Mutating an antibody Fv against NADH dehydrogenase [ubiquinone] 1 alpha subcomplex subunit 2

Target sequence: MAAAVVRGLGSALAKNLREIRIHVCQTSAASKGTRDFVEQHYVDLKRANADFPILVRECSGVEARLWARYDLGKERSVSLDNMSVDQVAQSLHTLVQAKP

Starting design, heavy (VH) and light (VL) domains: VH: DVQLQESGPSLVKPSQTLSLTCSVTGDSISSSTWSWIRKFPGNRLEYMGYVNSDGYTGYNPSLKSRISITRDTSKNQYYLDLNSVTTEDTATYYCANWFLNYWGQGTLVTVSA VL: DIVLTQSPATLSVTPGNSVSLSCRASQSDVEVAHWYQQKSHESPRLLIKFTDELESGIPSRFSGSGSGTDFTLSINSVETEDFGMYFCQQFENNYYTFGGGTKLEIK

Predicted complex (target, then binder):
């Protein structure tokens, strides 16, 4: 499920976005799905988008959160707390396809 | 391919708990997120909530005090319990996967005295 | 939160003619919409994802467009098999919101 979403994104991140940031707690249960998403899918996503910034910020106690930066400095974010890998993938796909 | 099928009573009395089962084949319920949706008379769809692969649930705020979604991974089934029903809960109930591209056939539940 | 308003509520059409169905979101935060078809006694079927992407296996006479809060499903040359309910849908904050639906019926 999540792997198919990542494959469907392919090299498309830079079409609508300038940067992705993923905030995640190293140990919390609330960040488990986000940690698993990064572990399972970061390399494939980065290989398909080699020149695109994907920043993973690990901090103790932080809310899991996905940030997207678009043109003109516009940003959006979504909480990833308590989401599974497939819910994280869906959230990413939705932010990539948005055109604020 | 994933297949889902709802089962449970078609008639429930007001103030009782509506309980439904979704049986899943073609995928393990522990590896994915699963949803309940209902369609009212008059064709309005309402997303009710989910249970994810880590056991977390999310519920429609309008139902939060009355709804429970649980699962039994050994039976590859997940469940809907809706407490204290009224006639306004009469609807066709669907189970579906997280991406909403696989749906069960739906089961009509009538709440009537 | 998000309310999706579909219009018209009912649309009567002679097969062979083309139609457009409207969906308006109360908020612009998401800026994409998805479309489902539901025929009598069937489960909903995904037609269009992310505003304009045709789902695999869906006939090319279906198309989607829109931006911001306004979305349109178009059916070029309606066929008798197309009659039924059409719903727009948005996803935000792990929550699916559906529009009230448009009934497409034979004139």
């Amino acid at each position: 499920m999540a792997a198919a979403v990542v494959r469907g994104l392919g090299s498309a991140l830079a079409k609508n976005l300038r940067e992705i940031r993923i905030h995640v707690c190293q140990t919390s249960a609330a960040s488990k799905g986000t940690r698993d998403f990064v572990e399972q899918h970061y390399v494939d996503l980065k290989r398909a988008n080699a020149d695109f910034p994907i920043l993973v910020r690990e901090c103790s106690g932080v809310e899991a959160r996905l940030w997207a930066r678009y043109d003109l400095g516009k940003e959006r974010s979504v909480s990833l707390d308590n989401m599974s890998v497939d819910q994280v993938a869906q959230s990413l796909h939705t932010l990539v396809q948005a055109k604020p | 391919d994933v297949q889902l099928q709802e089962s449970g009573p078609s008639l429930v009395k007001p103030s009782q708990t509506l309980s439904l089962t979704c049986s899943v084949t073609g995928d393990s319920i522990s590896s994915s997120t699963w949803s309940w949706i209902r369609k009212f008379p008059g064709n309005r769809l309402e997303y009710m909530g989910y249970v994810n692969s880590d056991g977390y649930t999310g519920y429609n705020p309008s139902l939060k005090s009355r709804i429970s979604i649980t699962r039994d991974t050994s039976k590859n089934q997940y469940y809907l319990d809706l407490n204290s029903v009224t006639t306004e809960d009469t609807a066709t109930y669907y189970c579906a996967n997280w991406f909403l591209n696989y749906w069960g056939q739906g089961t009509l539940v009538t709440v009537s005295a | 939160d998000i309310v999706l308003t579909q219009s018209p509520a009912t649309l009567s059409v002679t097969p062979g003619n083309s139609v457009s169905l409207s969906c308006r979101a109360s908020q612009s935060d998401v800026e994409v919409a998805h479309w489902y078809q539901q025929k009598s006694h069937e489960s909903p079927r995904l037609l269009i994802k992310f505003t304009d992407e045709l789902e695999s296996g869906i006939p090319s006479r279906f198309s989607g467009s829109g931006s911001g809060t306004d979305f349109t499903l178009s059916i070029n040359s309606v066929e008798t098999e197309d009659f039924g309910m059409y719903f727009c849908q948005q996803f935000e904050n792990n929550y699916y919101t559906f529009g009230g639906g448009t009934k497409l019926e034979i004139k």

The target was NADH dehydrogenase [ubiquinone] 1 alpha subcomplex subunit 2, an accessory subunit of mitochondrial complex I. The site centred on its helix running from Asp86 to Gln97 and the preceding loop, Asn82 to Ser84. Around these lay the target's N-terminus, Lys32, the strand residue Arg76 and the C-terminal tail. In the starting design, the heavy chain covered the loop and the beginning of the helix, while the light chain ran along the helix and reached Arg76.

Every structure, and every gain, loss or tie in binding, was a computational estimate rather than a measurement. Residues are numbered sequentially along each chain, not by an antibody numbering scheme.

Design 1. Mutating heavy Thr33 to Asn in CDR-H1 sent predicted binding down sharply. The threonine had hydrogen-bonded to target Ser84 and Asp86 and rested against Gln87, and the mutant could not be placed on the target with confidence. Asparagine is also polar, but it is longer and unbranched at the beta carbon, so it probably could not reproduce that close fit.

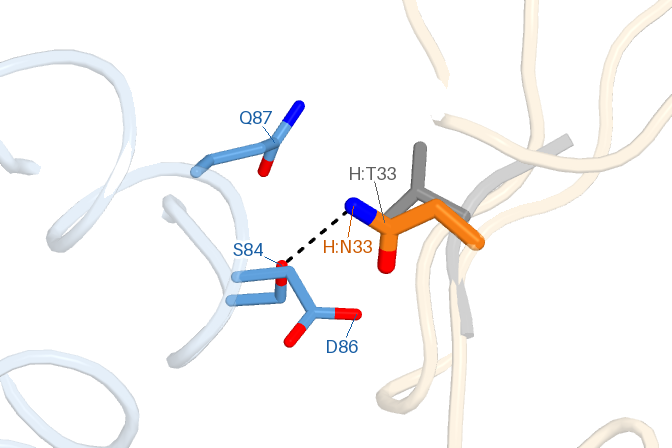
Heavy Thr33 to Asn beside target Ser84, Asp86 and Gln87, with the old side chain in gray, the new one in orange and target residues in blue. Only one of the repeated predictions is pictured each time, with dashes for its possible hydrogen bonds; the text counts only contacts that most of the models share.

Design 2. Light Ser28 to Lys, in CDR-L1, made the Fv a much poorer predicted binder, with no reliable pose. The serine had bonded to target Arg76 through its backbone, which a lysine could in principle also do. A positive charge near that arginine may have been unfavorable, but the contacts did not establish a cause.

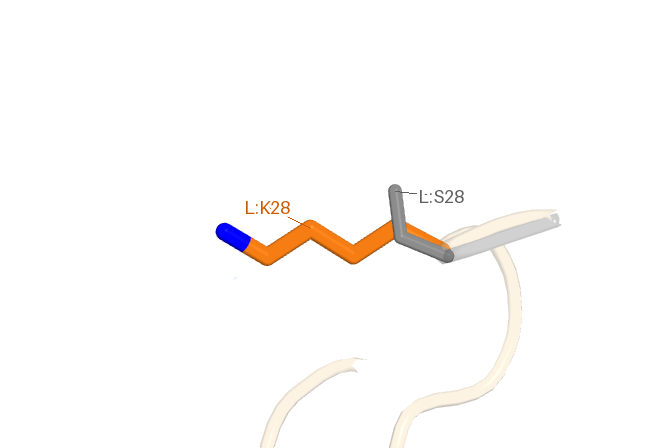
Light Ser28 to Lys laid onto the earlier pose, with no target residue near enough to be drawn.

Design 3. Versus the best design so far, still the starting one, light Phe50 to Ser was predicted to bind far worse. This CDR-L2 ring had lain against target His93 and Gln97, and without it no dependable complex emerged. A small polar side chain presumably left that face of the helix uncovered.

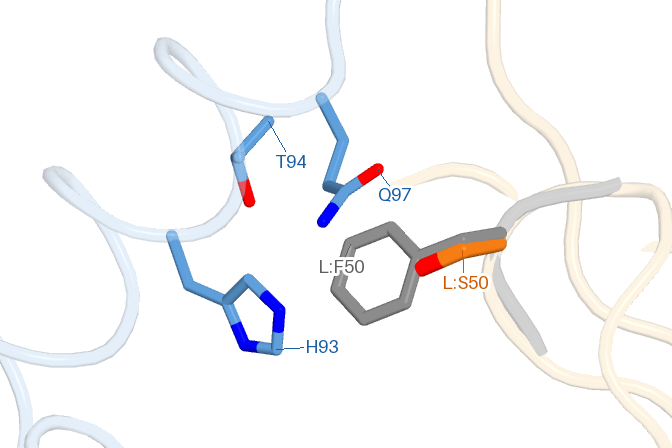
Light Phe50 to Ser laid onto the earlier pose, near target His93, Thr94 and Gln97.

Design 4. The effect of heavy Tyr50 to Phe, in CDR-H2, was a large drop in predicted binding, and the pose became uncertain. The tyrosine had packed against target Gln87 without a hydrogen bond to the target. The contacts therefore did not explain why removing just the hydroxyl cost so much.

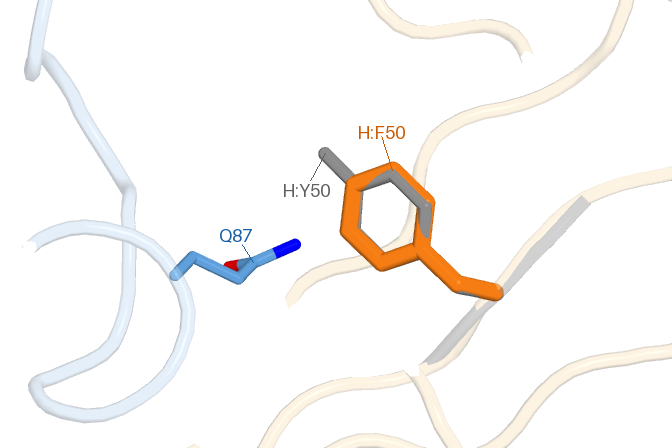
Heavy Tyr50 to Phe laid onto the earlier pose, next to target Gln87.

Design 5. Heavy Ser32 to Arg was tried in CDR-H1, and modelled binding rose. The serine had only grazed target Asp86, whereas the longer arginine reached Met1. Light Glu31 gained contact with target Ala98, and light Val32 with Thr94 and Ala98, although heavy Thr33 lost its hydrogen bonds to Asp86. The arginine formed no salt bridge, so the benefit may have come from broader packing. This became the best design so far.

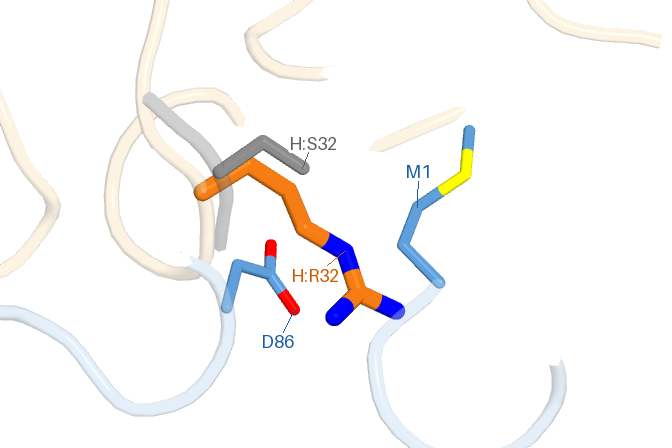
Heavy Ser32 to Arg with target Met1 and Asp86.

Design 6. When heavy Trp98 was changed to Tyr in CDR-H3, expected binding fell steeply. The tryptophan had covered target Asp86 and Gln87 and hydrogen-bonded to Gln90. The Fv now took a different pose, with the tyrosine farther along the helix against Gln90, His93 and Thr94, bonding to His93. The smaller ring apparently could not hold the original arrangement, and its new contacts did not compensate.

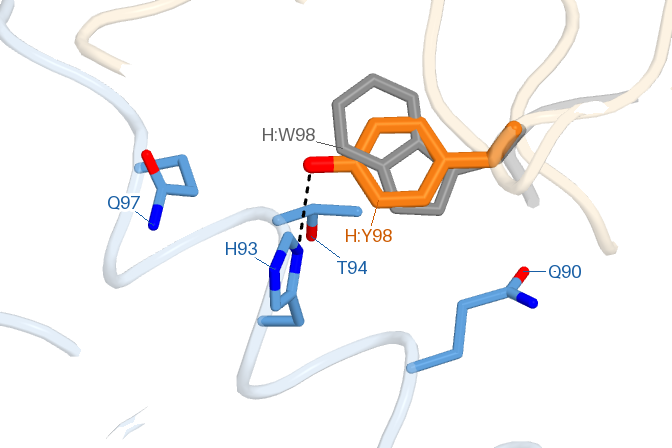
Heavy Trp98 to Tyr near target Gln90, His93, Thr94 and Gln97, with the old binder laid onto the new pose.

Design 7. Together, heavy Tyr50 to Arg, heavy Phe99 to Leu and light Val32 to Leu made predicted binding much weaker and left no trustworthy pose. Heavy Tyr50 had been lightly touching target Gln87, and heavy Phe99 in CDR-H3 had packed against Met1, Val5, Asp86 and Gln90. Light Val32 in CDR-L1 had met Thr94, Gln97 and Ala98. Two aromatic rings were removed and a small side chain enlarged at once, so no single mutation could be blamed.

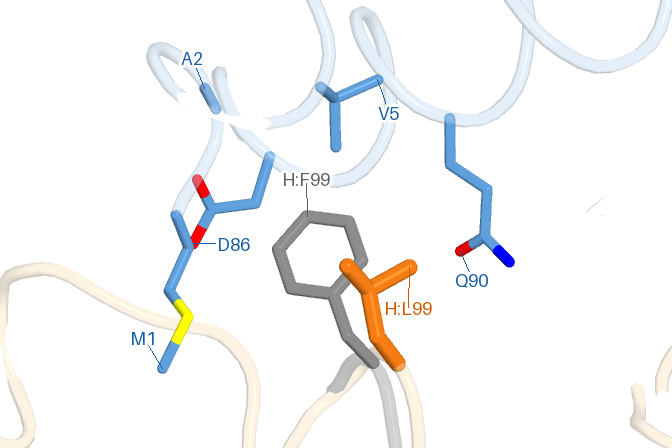
Heavy Phe99 to Leu laid onto the earlier pose, among target Met1, Ala2, Val5, Asp86 and Gln90.

Design 8. Against the best design so far, heavy Asn52 to Leu bound far worse in the model, and its placement was unresolved. This CDR-H2 asparagine had hydrogen-bonded to the backbone of target Asn82 and to Gln87 while packing on Ser84. Leucine is similar in size but its side chain cannot hydrogen-bond, which likely left those polar groups without a partner.

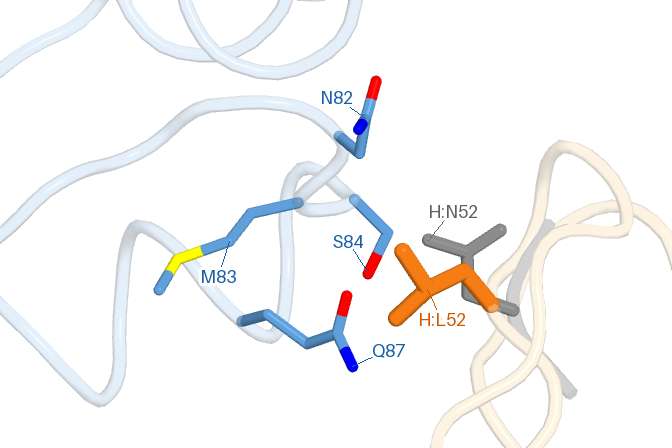
Heavy Asn52 to Leu laid onto the earlier pose, beside target Asn82, Met83, Ser84 and Gln87.

Design 9. With light Phe91 to Tyr in CDR-L3, predicted target engagement improved. The ring kept its contact with target Gln90 and added packing and a hydrogen bond to Ser91. Heavy Tyr50 also settled against Gln87, and light Phe50 against Gln90. Either the new bond or the closer fit around it could have accounted for the gain. The mutation was carried forward with heavy Arg32.

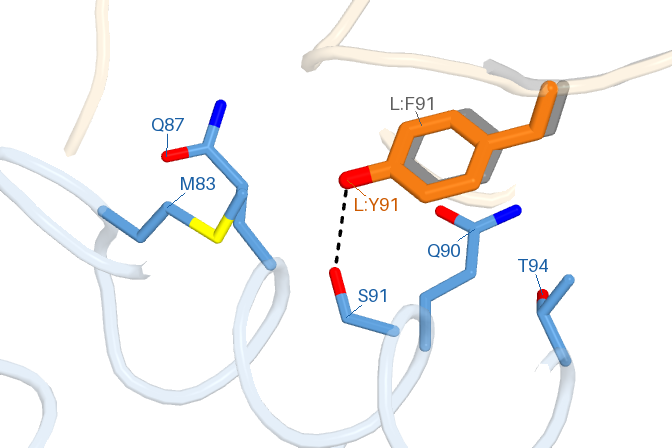
Light Phe91 to Tyr with target Met83, Gln87, Gln90, Ser91 and Thr94.

Design 10. Light Val30 to Arg was tried in CDR-L1, and computed binding dropped heavily. The valine had only brushed target Arg76, Thr94 and Ala98. The arginine hydrogen-bonded to Gln97, but the pose shifted, parting light Glu31 from target Pro100, light Val32 from Ala98 and light Phe50 from Gln97. A long, positive side chain probably fitted poorly so close to target Arg76.

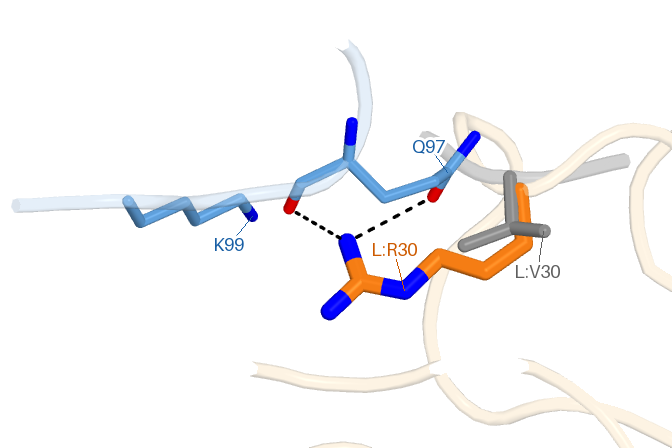
Light Val30 to Arg near target Gln97 and Lys99, with the old binder laid onto the new pose.

Design 11. When heavy Phe99 was mutated to Tyr, predicted binding stayed about flat. The ring still packed on target Met1, Val5 and Asp86 and now met Gln90. It also formed hydrogen bonds to the Ala2 backbone and to both backbone and side chain of Asp86. These may only have repaid the cost of taking the hydroxyl out of water. The best design so far kept its phenylalanine.

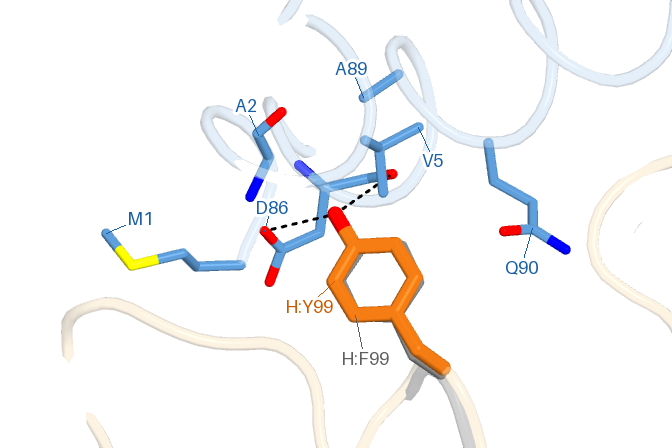
Heavy Phe99 to Tyr among target Met1, Ala2, Val5, Asp86, Ala89 and Gln90.

Design 12. Heavy Trp98 to Thr left the Fv far worse at binding in the prediction, with no credible pose. Threonine was presumably too short to replace the indole's packing on target Asp86 and Gln87 or its hydrogen bond to Gln90. Taken with the tyrosine mutant, this suggested that the position needed tryptophan's size and shape.

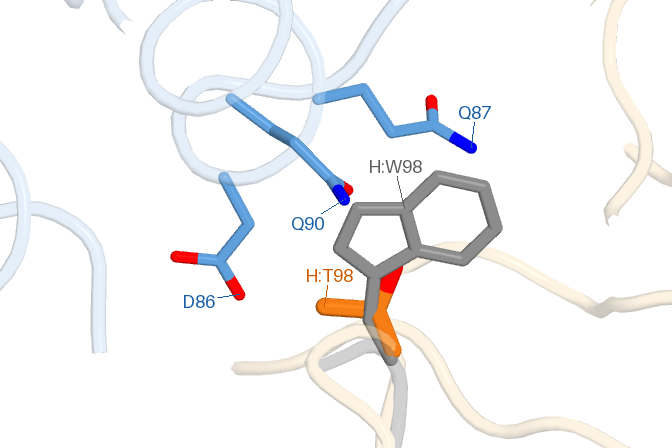
Heavy Trp98 to Thr laid onto the earlier pose, facing target Asp86, Gln87 and Gln90.

Design 13. Compared with the best design so far, heavy Tyr50 to Gln was expected to bind much less well. The glutamine scarcely reached target Gln87, where the tyrosine had packed. Light Tyr91 also lost its hold on target Ser91, and light Asn94 on Met83, hinting that heavy Tyr50 supported the neighboring CDR-L3. Neither a ring alone, as in design 4, nor a polar group alone had substituted for it.

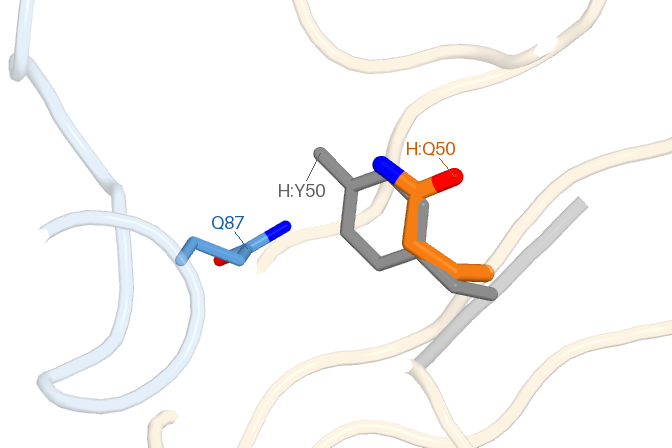
Heavy Tyr50 to Gln next to target Gln87.

Design 14. The joint effect of heavy Tyr56 to Ile, heavy Phe99 to Tyr and light Glu31 to Ile was better predicted binding. In CDR-H2, heavy Ile56 kept the packing on target Asn82 but gave up the hydrogen bond. Heavy Tyr99 retained the old ring's contacts, added Gln90 and bonded to the Asp86 backbone. In CDR-L1, light Ile31 only skimmed target Thr94 and Ala98, where the glutamate had formed a salt bridge with Arg76 and packed on Ala98 and Pro100. Light Asp29 took over that salt bridge and heavy Thr33 regained its bonds to Asp86, while light Val32 lost contact with Thr94. Heavy Tyr99 alone had been neutral, so the gain probably involved one or both isoleucines, though neither was tested separately. All three mutations were carried forward.

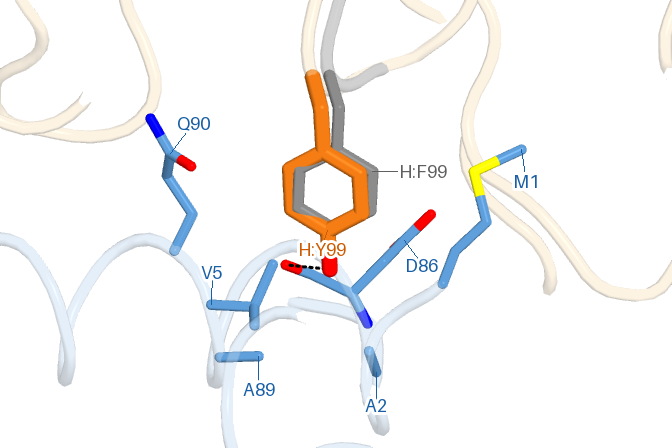
Heavy Phe99 to Tyr, one of this design's three mutations, with target Met1, Ala2, Val5, Asp86, Ala89 and Gln90.

Design 15. Light Tyr91 to Leu was tried, and binding held roughly steady in the model. Leucine kept the packing on target Gln90 but lost Thr94 and Ser91, including the hydrogen bond. Meanwhile heavy Arg32 gained contact with target Met1 and light Val32 with Thr94, perhaps offsetting the loss. The Ser91 bond thus appeared dispensable in this background, though the tyrosine was retained.

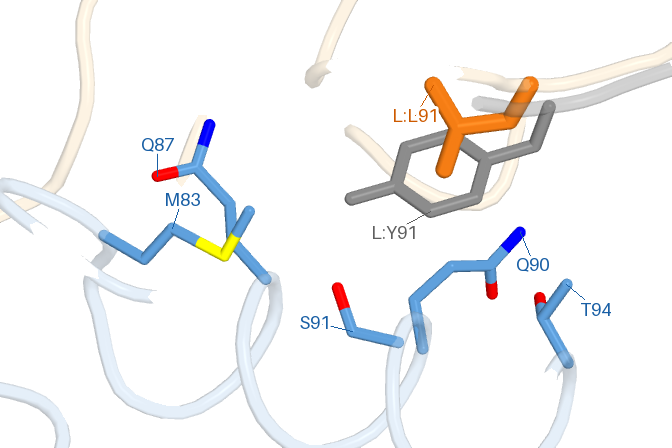
Light Tyr91 to Leu with target Met83, Gln87, Gln90, Ser91 and Thr94.

Design 16. Applying heavy Tyr50 to Phe, heavy Tyr99 to His and light Phe50 to Ser together lowered predicted binding greatly, and no convincing complex was found. Heavy Tyr50 had packed on target Gln87, heavy Tyr99 had bridged the N-terminus and helix, and light Phe50 had covered Gln90, His93, Thr94 and Gln97. Both position 50 mutations had already been very costly alone, so the result said little about the histidine.

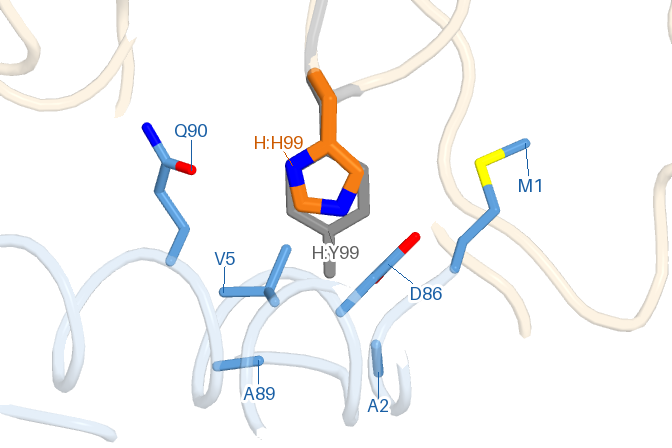
Heavy Tyr99 to His laid onto the earlier pose, among target Met1, Ala2, Val5, Asp86, Ala89 and Gln90.

Design 17. Light Val32 to His made the Fv a far weaker predicted binder. The histidine packed on target Gln97, as the valine had, and added a hydrogen bond to its backbone. However, the pose shifted, breaking light Asp29's salt bridge with target Arg76 and pulling light Val30 away from Arg76 and Leu95. The bulkier ring seemed to have displaced CDR-L1.

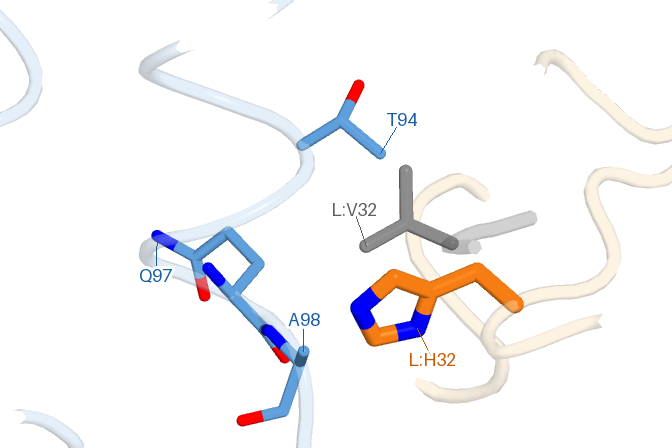
Light Val32 to His near target Thr94, Gln97 and Ala98.

The best overall was design 14, which carried heavy Ser32 to Arg, Tyr56 to Ile and Phe99 to Tyr, with light Glu31 to Ile and Phe91 to Tyr. It was predicted to bind far better than the starting design, with a confidently modelled interface.

Final design: VH: DVQLQESGPSLVKPSQTLSLTCSVTGDSISSRTWSWIRKFPGNRLEYMGYVNSDGITGYNPSLKSRISITRDTSKNQYYLDLNSVTTEDTATYYCANWYLNYWGQGTLVTVSA VL: DIVLTQSPATLSVTPGNSVSLSCRASQSDVIVAHWYQQKSHESPRLLIKFTDELESGIPSRFSGSGSGTDFTLSINSVETEDFGMYFCQQYENNYYTFGGGTKLEIK

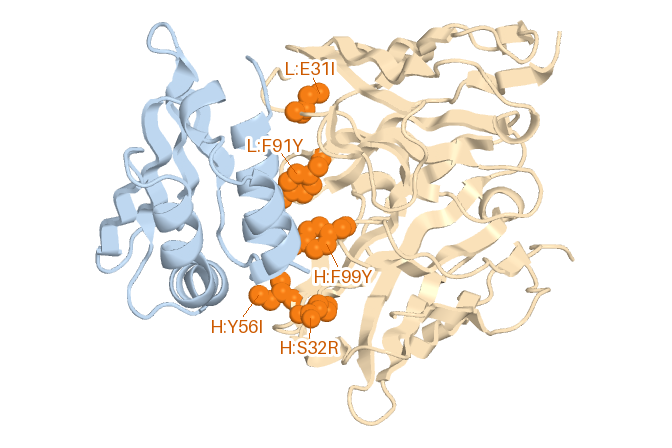
The final complex, with the target in pale blue, the binder in pale orange and side chains that differ from the start as orange spheres.

The predictions favored small polar side chains at the start of the target helix: heavy Thr33 for target Ser84 and Asp86, and heavy Asn52 for Asn82 and Gln87. Along the helix they favored aromatic cover, with heavy Trp98 on Asp86 and Gln87, heavy Tyr50 on Gln87, and light Phe50 from Gln90 to Gln97. At the edges, heavy Asp54 paired with target Lys32 and light Asp29 with Arg76, although neither aspartate was tested by mutation.

There was more freedom at heavy 99, where Phe and Tyr served about equally against the target's N-terminus. At light 91, beside target Gln90, Tyr was preferred to Phe and was later matched by Leu. Arg was favored over Ser at heavy 32, while Ile at heavy 56 and light 31 had support only in combination.

The predictions argued against shrinking the aromatics at heavy 50, heavy 98 and light 50, and against replacing heavy Thr33 or Asn52. They also disfavored positive charge at light 28 and 30, near target Arg76, and a bulky residue in place of light Val32. A new hydrogen bond was a poor guide on its own, since each mutation that gained one while moving the pose was predicted to bind far worse.